# Designing a nanobody against an MPN domain protein

The target is an MPN domain-containing protein from an unclassified Chloroflexota bacterium, and the sequence used may cover only one domain. Its binding site is a helical surface with exposed hydrophobic and acidic side chains, bordered by a strand and several loops.

Target sequence: MGKLIIPIDIATKVLGYVKEKFPEESCGLLAGFDNKVTIEIPITNQLHSPIKYFMDPMELFKALEKIETLKLDLLGIFHSHPKGPPRPSETDIKEFLYPEVATIICYPESNNWKMKAFLIEHDCYTEMELVIG

Starting nanobody: QVQLVESGGGLVQAGGSLRLSCAASGSIVGQSLQGWYRQAPGKQRELVATILSKESTEYADSVKGRFTISRDNAKNTVYLQMNSLKPEDTAVYYCRHLYIRPRKIQHYWGQGTQVTVSS

Backbone model:
Amino acid sequence: MGKLIIPIDIATKVLGYVKEKFPEESCGLLAGFDNKVTIEIPITNQLHSPIKYFMDPMELFKALEKIETLKLDLLGIFHSHPKGPPRPSETDIKEFLYPEVATIICYPESNNWKMKAFLIEHDCYTEMELVIG
Amino acid sequence: QVQLVESGGGLVQAGGSLRLSCAASGSIVGQSLQGWYRQAPGKQRELVATILSKESTEYADSVKGRFTISRDNAKNTVYLQMNSLKPEDTAVYYCRHLYIRPRKIQHYWGQGTQVTVSS
Repeated sequence: MGKLIIPIDIATKVLGYVKEKFPEESCGLLAGFDNKVTIEIPITNQLHSPIKYFMDPMELFKALEKIETLKLDLLGIFHSHPKGPPRPSETDIKEFLYPEVATIICYPESNNWKMKAFLIEHDCYTEMELVIG
Repeated sequence: QVQLVESGGGLVQAGGSLRLSCAASGSIVGQSLQGWYRQAPGKQRELVATILSKESTEYADSVKGRFTISRDNAKNTVYLQMNSLKPEDTAVYYCRHLYIRPRKIQHYWGQGTQVTVSS
């Protein structure tokens, strides 16, 4: 099980985006090489809900095309839990379709936003090492 | 390899309907997303409809309410039902499949099918 590396500038952009969308859950994709993220692609949560997310299908399709055109890997899918907890929900686990792609949960802690990474496999999850630098 | 074959295009009068089909063959593995694009003469290719599942479809504003995308997984075929056709819908229509394997995205295009809507 590898680690995920997110440069500080990209992590800042993702956390800024999810904070801006509060109290709705927000979401998007992370792409790069060799487990190092090089680009974040925010995607509209079609549900506009504080407790559930569903990526807009038109935006998702275009985002996947962009990742392919840039010859990058899909490294992660992020979404926010505005009220916590900082772990995948039962719904996240049951509906996850992308084995080997990390799930990044963005969550508030005090006045700050933080993120954790997980791998979801077969109705369970394990926390993945996340390096922000 | 995956190959995509479109069918169902043709000439139709304004207000009419057509149903496009996109049959996929070959080694189909992984999660897939399907979409329909169109390209009118002298214009950029545009994405008009996408499908992730029976309940997860989306459309460009210009076709919303008139076009319906659907999928038959048993036949590996994606459909585009086009109703209330307008002359501005005249274009070559292409299907596109995106596959995610494990983290790589692989894409395929069909050869295109002409749709011409006369007034």

Numbering is sequential along each chain and follows no antibody scheme. All structures and changes in binding are computational predictions, unconfirmed by measurement. Each mutant is built on and compared with the working design, the best so far.

## 1. Q31L/R96W

There is reason to expect that Q31L/R96W makes binding much weaker, so it is dropped. In the starting nanobody, Gln31 of CDR1 rests on target Leu97, while Arg96 of CDR3 lies against target Phe61 and forms a salt bridge with Glu65. The mutant cannot be placed reliably, so its contacts are unknown. Tryptophan cannot supply that salt bridge, a plausible cost, but either substitution could be responsible.

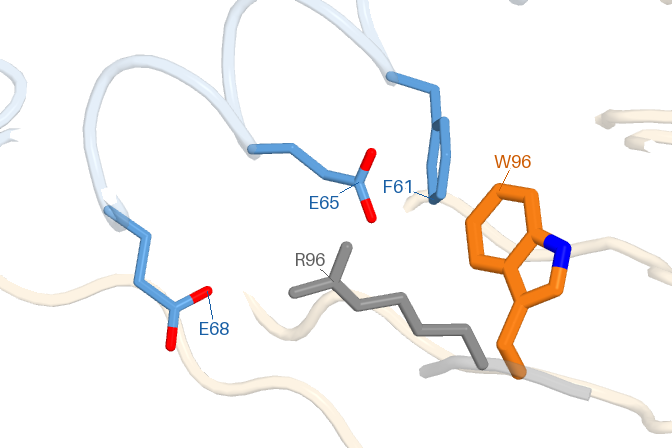
R96W beside target Phe61, Glu65 and Glu68, with the old side chain in gray, the new one in orange and target residues in blue. These views use one predicted model apiece and draw its polar contacts as dashes; the text goes by what most predictions agree on, which may be fewer bonds.

## 2. L33I

The predicted effect of L33I is that binding stays about the same, and the working design keeps leucine. Both isomers at this CDR1 position sit against target Leu60, Phe61 and Leu64, although binder Thr50 loses contact with Phe61 in the mutant. This hydrophobic patch seems to tolerate a change in branching.

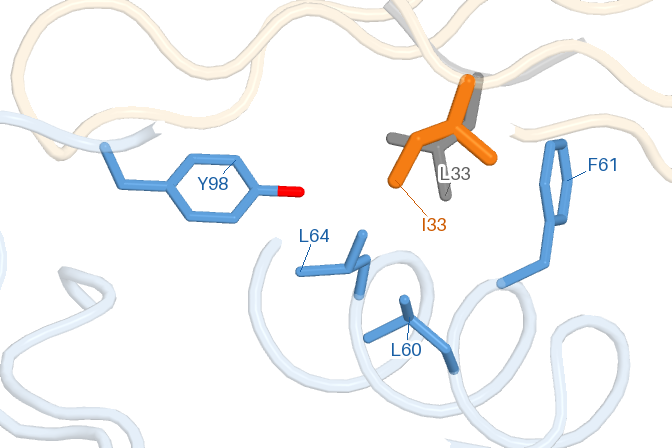
L33I among target Leu60, Phe61, Leu64 and Tyr98.

## 3. L98G

The L98G form is predicted to grip the target far less tightly and is set aside. Leu98 in CDR3 covers target Phe61 and Glu65; with glycine, no dependable model of the complex emerges. Removing the side chain probably leaves a gap over the helix and may also loosen CDR3.

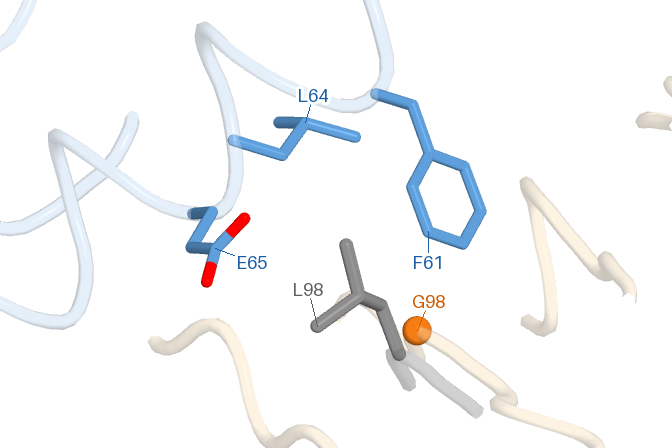
L98G opposite target Phe61, Leu64 and Glu65.

## 4. P102G

P102G gives what is expected to be a much better binder and becomes the working design. Pro102 in CDR3 leans on target Glu100, whereas glycine only grazes Glu100 and Val101. Elsewhere, binder Gln31 gains contact with target Tyr98. These contacts hardly explain so large a gain. Possibly the loop settles more comfortably once the proline ring no longer restrains its backbone.

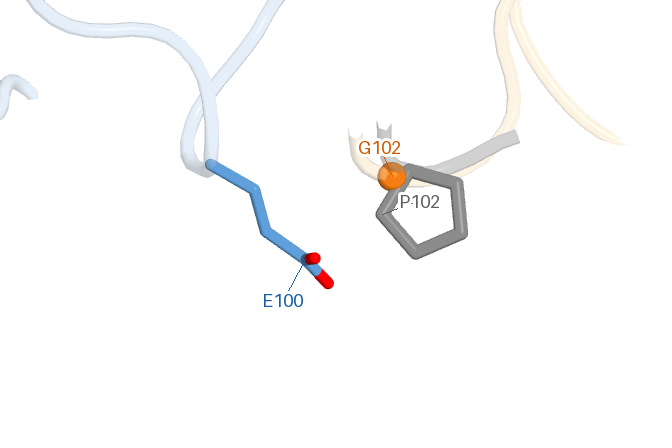
P102G next to target Glu100.

## 5. S56G

S56G is expected to strengthen binding and is carried forward. Ser56 in CDR2 lies against target Phe54, while glycine just brushes Phe54 and Pro57. Binder Leu52 picks up contact with the Phe54 ring, so one reading is that a nonpolar neighbor suits it better than serine in this setting.

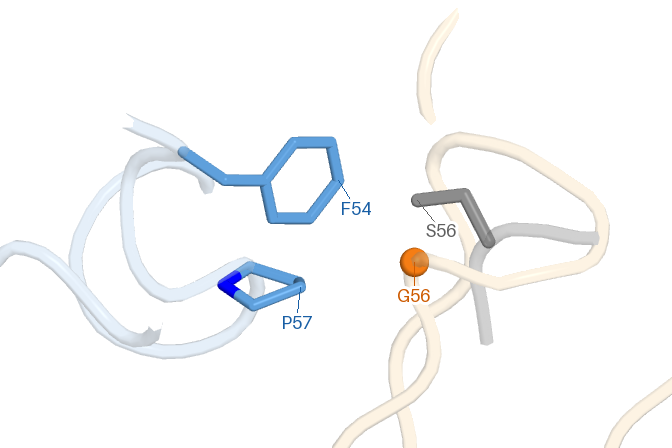
S56G near target Phe54 and Pro57.

## 6. E55M

The computed effect of E55M is weaker binding, so glutamate stays. Glu55 in CDR2 scarcely reaches target Phe54, and methionine settles against it. That pairing looks chemically reasonable, and the contacts do not explain the loss. An added hydrophobic contact is no guarantee of improvement.

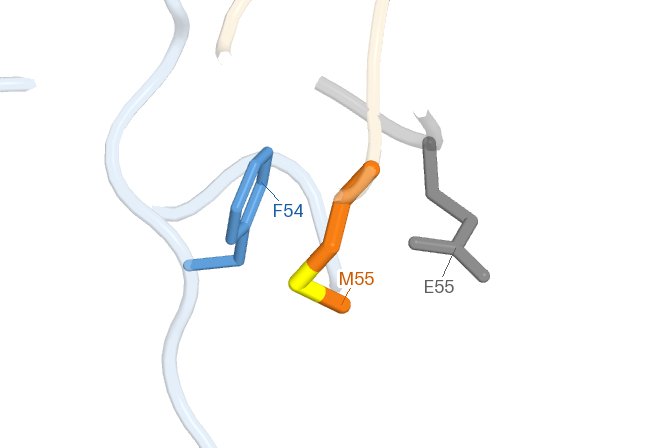
E55M beside target Phe54.

## 7. G35W/I105L/H107E

The G35W/I105L/H107E form is predicted to hold the target much less tightly and is discarded. In the working design, Gly35 of CDR1 lies just within reach of target Phe61. In CDR3, Ile105 nestles against target Leu64, Ile67 and Glu68, and His107 hydrogen-bonds to that glutamate.

The mutant has no trustworthy bound arrangement. Tryptophan may crowd target Phe61, leucine may fit the helix differently, and the new glutamate may repel target Glu68, but these effects cannot be separated.

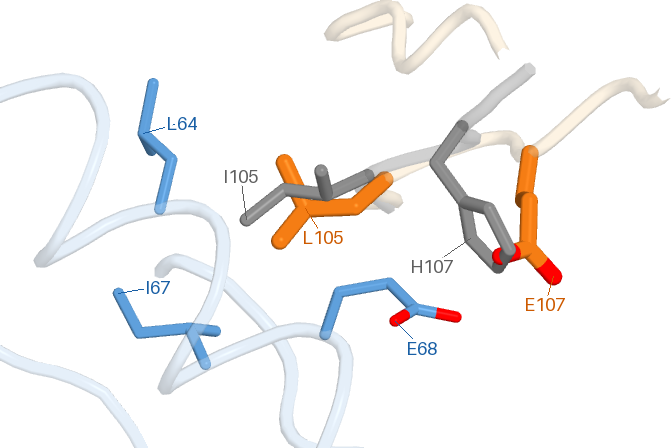
I105L and H107E with target Leu64, Ile67 and Glu68.

## 8. I105H

I105H is modelled as a far worse binder, and isoleucine is retained. Histidine still meets target Ile67 and Glu68, but trades packing against Leu64 for a hydrogen bond to its backbone. Binder Leu33 also loses target Leu64, and binder Ile100 loses target Leu74. A polar ring apparently disrupts this hydrophobic cluster, and a new salt bridge from binder Arg96 to target Glu68 does not make up for it.

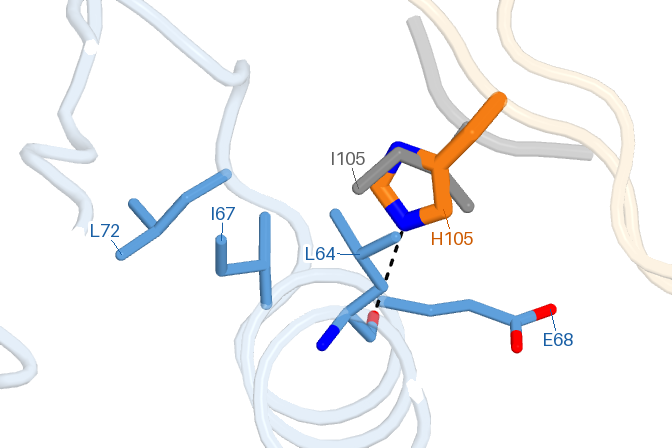
I105H among target Leu64, Ile67, Glu68 and Leu72.

## 9. L52T/E58A

There is reason to expect stronger binding from L52T/E58A, and both CDR2 substitutions join the working design. Binder Leu52 contacts target Phe54, whereas threonine meets Pro57 and Leu60. Binder Glu58 hydrogen-bonds to target Gln46 but sits near the similarly charged Asp56. Alanine gives up that bond while staying against target Pro57 and Met58.

Binder Lys54 now reaches target Phe54 and Leu97. Binder Arg96 gains a salt bridge to target Glu68 but leaves Phe61, and binder Leu98 leaves target Leu64. Relief of charge repulsion is a reasonable explanation, though neither substitution is tested alone.

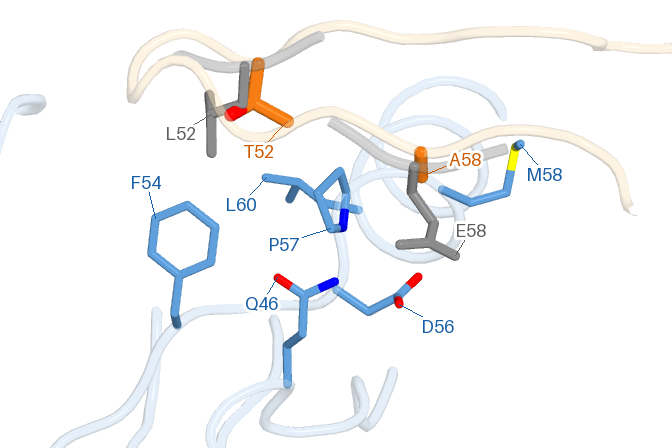
E58A and L52T with target Gln46, Phe54, Asp56, Pro57, Met58 and Leu60.

## 10. G35D/R96I

The expected effect of G35D/R96I is that binding weakens, and the pair is not kept. Both new side chains contact target Phe61, but the salt bridges from binder Arg96 to target Glu65 and Glu68 disappear, and binder Thr52 loses target Leu60. Gains elsewhere, including a hydrogen bond from binder Lys54 to the backbone of target Glu95, do not compensate. Removing a positive charge and adding a negative one probably suits this acidic helix poorly.

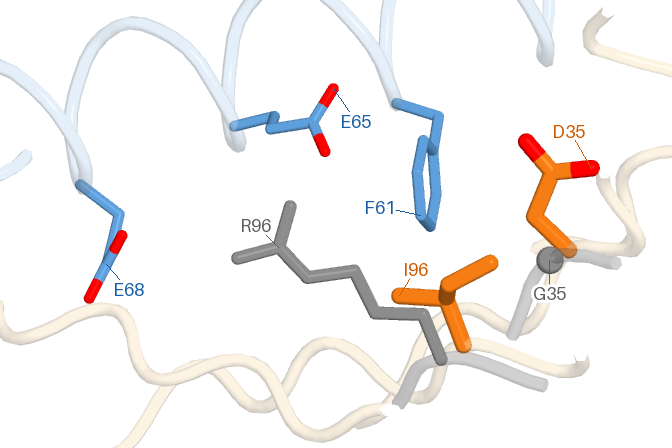
R96I and G35D facing target Phe61, Glu65 and Glu68.

## 11. G56S/Y59H

The G56S/Y59H form is predicted to grip about as tightly as the working design, which stays unchanged. The restored serine contacts target Phe54 again, while binder Lys54 leaves that ring and hydrogen-bonds to the backbone of target Glu95. At CDR2 position 59, tyrosine and histidine alike only skim target Met58. Glycine's earlier advantage may depend on its neighbors, or the histidine may offset its loss.

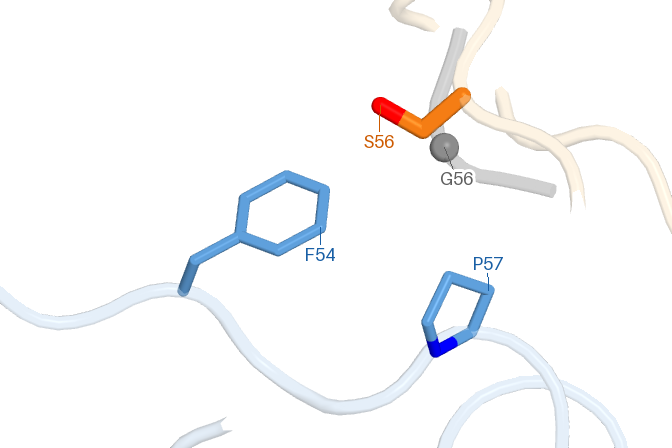
G56S near target Phe54 and Pro57.

## 12. G35A

G35A is computed to be a roughly neutral change and is not adopted. The added methyl group rests on target Phe61, which glycine hardly reaches, and binder Arg96 and Leu98 regain target Phe61 and Leu64, respectively. There seems to be room for a small side chain here, but little reward.

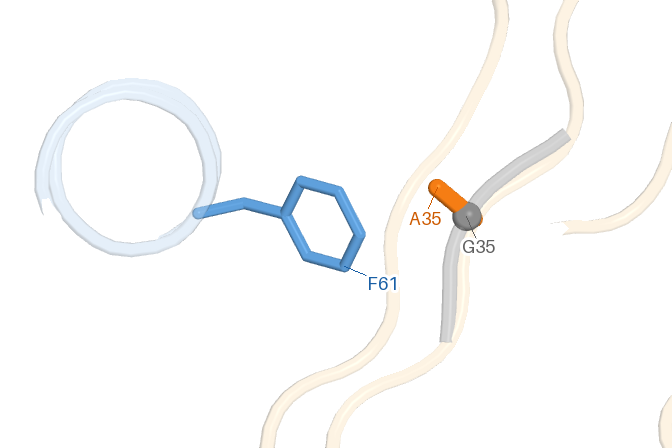
G35A beside target Phe61.

## 13. Q31L/G56I/K104Y

Q31L/G56I/K104Y is expected to weaken binding greatly and is dropped. Leucine keeps the glutamine's contacts with target Leu97 and Tyr98. Isoleucine presses on target Phe54, while binder Lys54 loses that ring and binder Thr52 loses target Pro57 and Leu60. In CDR3, tyrosine stays against target Asp73 without the lysine's salt bridge. The lost charge pair and disturbed CDR2 packing are both plausible causes, and a cost from Q31L cannot be excluded.

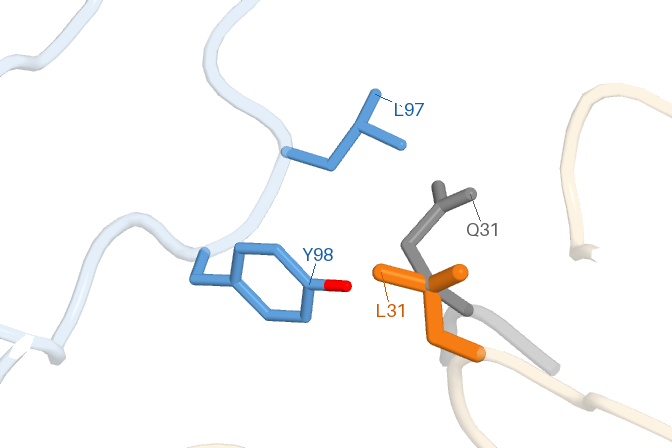
Q31L alongside target Leu97 and Tyr98.

## 14. L33R/R103Y

The predicted effect of L33R/R103Y is much weaker binding, so neither substitution is kept. Binder Arg33 hydrogen-bonds to target Tyr98, but loses Leu64 and brings a charge against hydrophobic Leu60 and Phe61.

In CDR3, Arg103 hydrogen-bonds to target Asn35 and the backbone of Glu100, and lies along Asp73, Leu75 and Glu100. Tyrosine retains only the Asp73 contact and a backbone-to-backbone hydrogen bond with target Leu74. Binder Thr50 and Thr52 also lose contacts, though framework Arg45 gains a salt bridge to target Glu65. Either burying a charge or dismantling the polar network could account for the result.

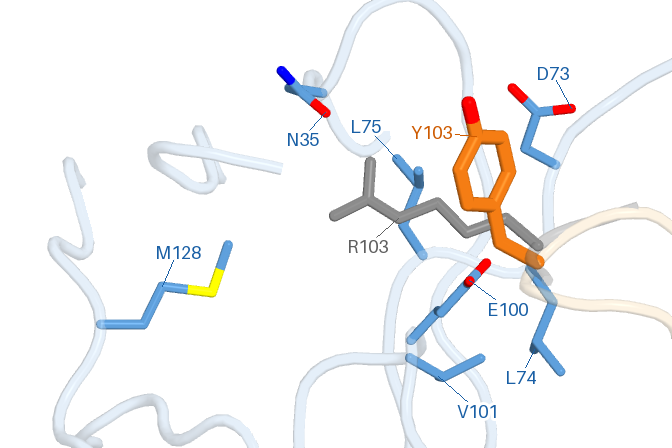
R103Y with target Asn35, Asp73, Leu74, Leu75, Glu100, Val101 and Met128.

## 15. L98I/Q106S/H107A

The L98I/Q106S/H107A form is predicted to grip more tightly and becomes the working design. Binder Ile98 keeps the leucine's contacts with target Phe61 and Glu65 and adds Leu64. Binder Ser106 grazes target Glu68, where glutamine has no consistent contact, and Ala107 stays against Glu68 without the histidine's hydrogen bond. Binder Arg96 shifts its packing from target Glu65 to Phe61, keeping its salt bridge to Glu65 but losing the one to Glu68. Fuller coverage of the hydrophobic patch may explain the gain, but no single substitution can be credited.

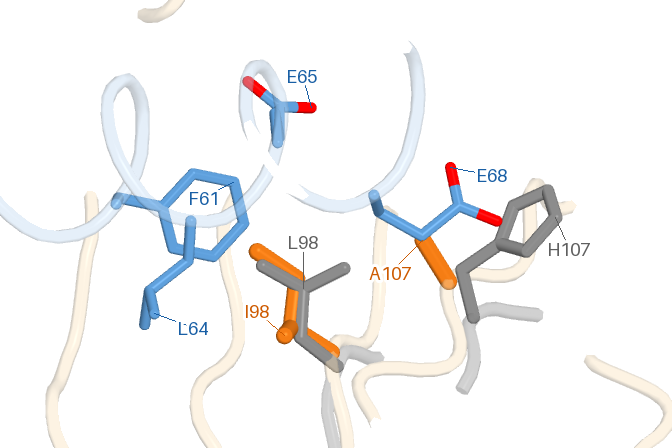
L98I and H107A against target Phe61, Leu64, Glu65 and Glu68.

## The resulting design

The best design overall is mutant 15, which carries L52T/S56G/E58A/L98I/P102G/Q106S/H107A. It is predicted to bind far better than the starting nanobody, and its interface is modelled with confidence.

Final sequence: QVQLVESGGGLVQAGGSLRLSCAASGSIVGQSLQGWYRQAPGKQRELVATITSKEGTAYADSVKGRFTISRDNAKNTVYLQMNSLKPEDTAVYYCRHIYIRGRKISAYWGQGTQVTVSS

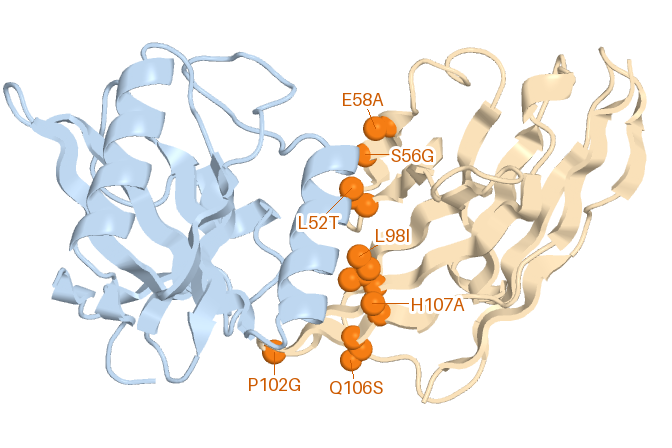
The whole final complex, with the target in pale blue, the binder in pale orange and side chains that differ from the start as orange spheres.

## What this target wants from a binder

The predictions favor aliphatic side chains over the patch formed by target Leu60, Phe61, Leu64 and Ile67: leucine or isoleucine at binder positions 33 and 98, and isoleucine at 105. Binder Leu47 and Ile100 extend this cover but are never varied.

Around that core, the favored designs pair binder Arg96 with target Glu65 and binder Lys104 with target Asp73, while binder Arg103 hydrogen-bonds to target Asn35 and the Leu74 backbone. Every mutant replacing one of these basic residues fares worse, though always alongside other substitutions.

At the edges, the predictions favor small residues, most clearly glycine at binder position 102 and, in at least one setting, at 56. Thr52 with Ala58, and Ser106 and Ala107 with Ile98, are supported only as groups.

The models argue against stripping the core side chain at binder position 98 or putting a polar ring at 105. Less directly, they disfavor charge in the hydrophobic patch, new acidic residues near the helix's glutamates, and bulk at binder position 35. Large hydrophobic side chains at binder positions 55 and 56 reach target Phe54, yet appear only in mutants predicted to bind more weakly.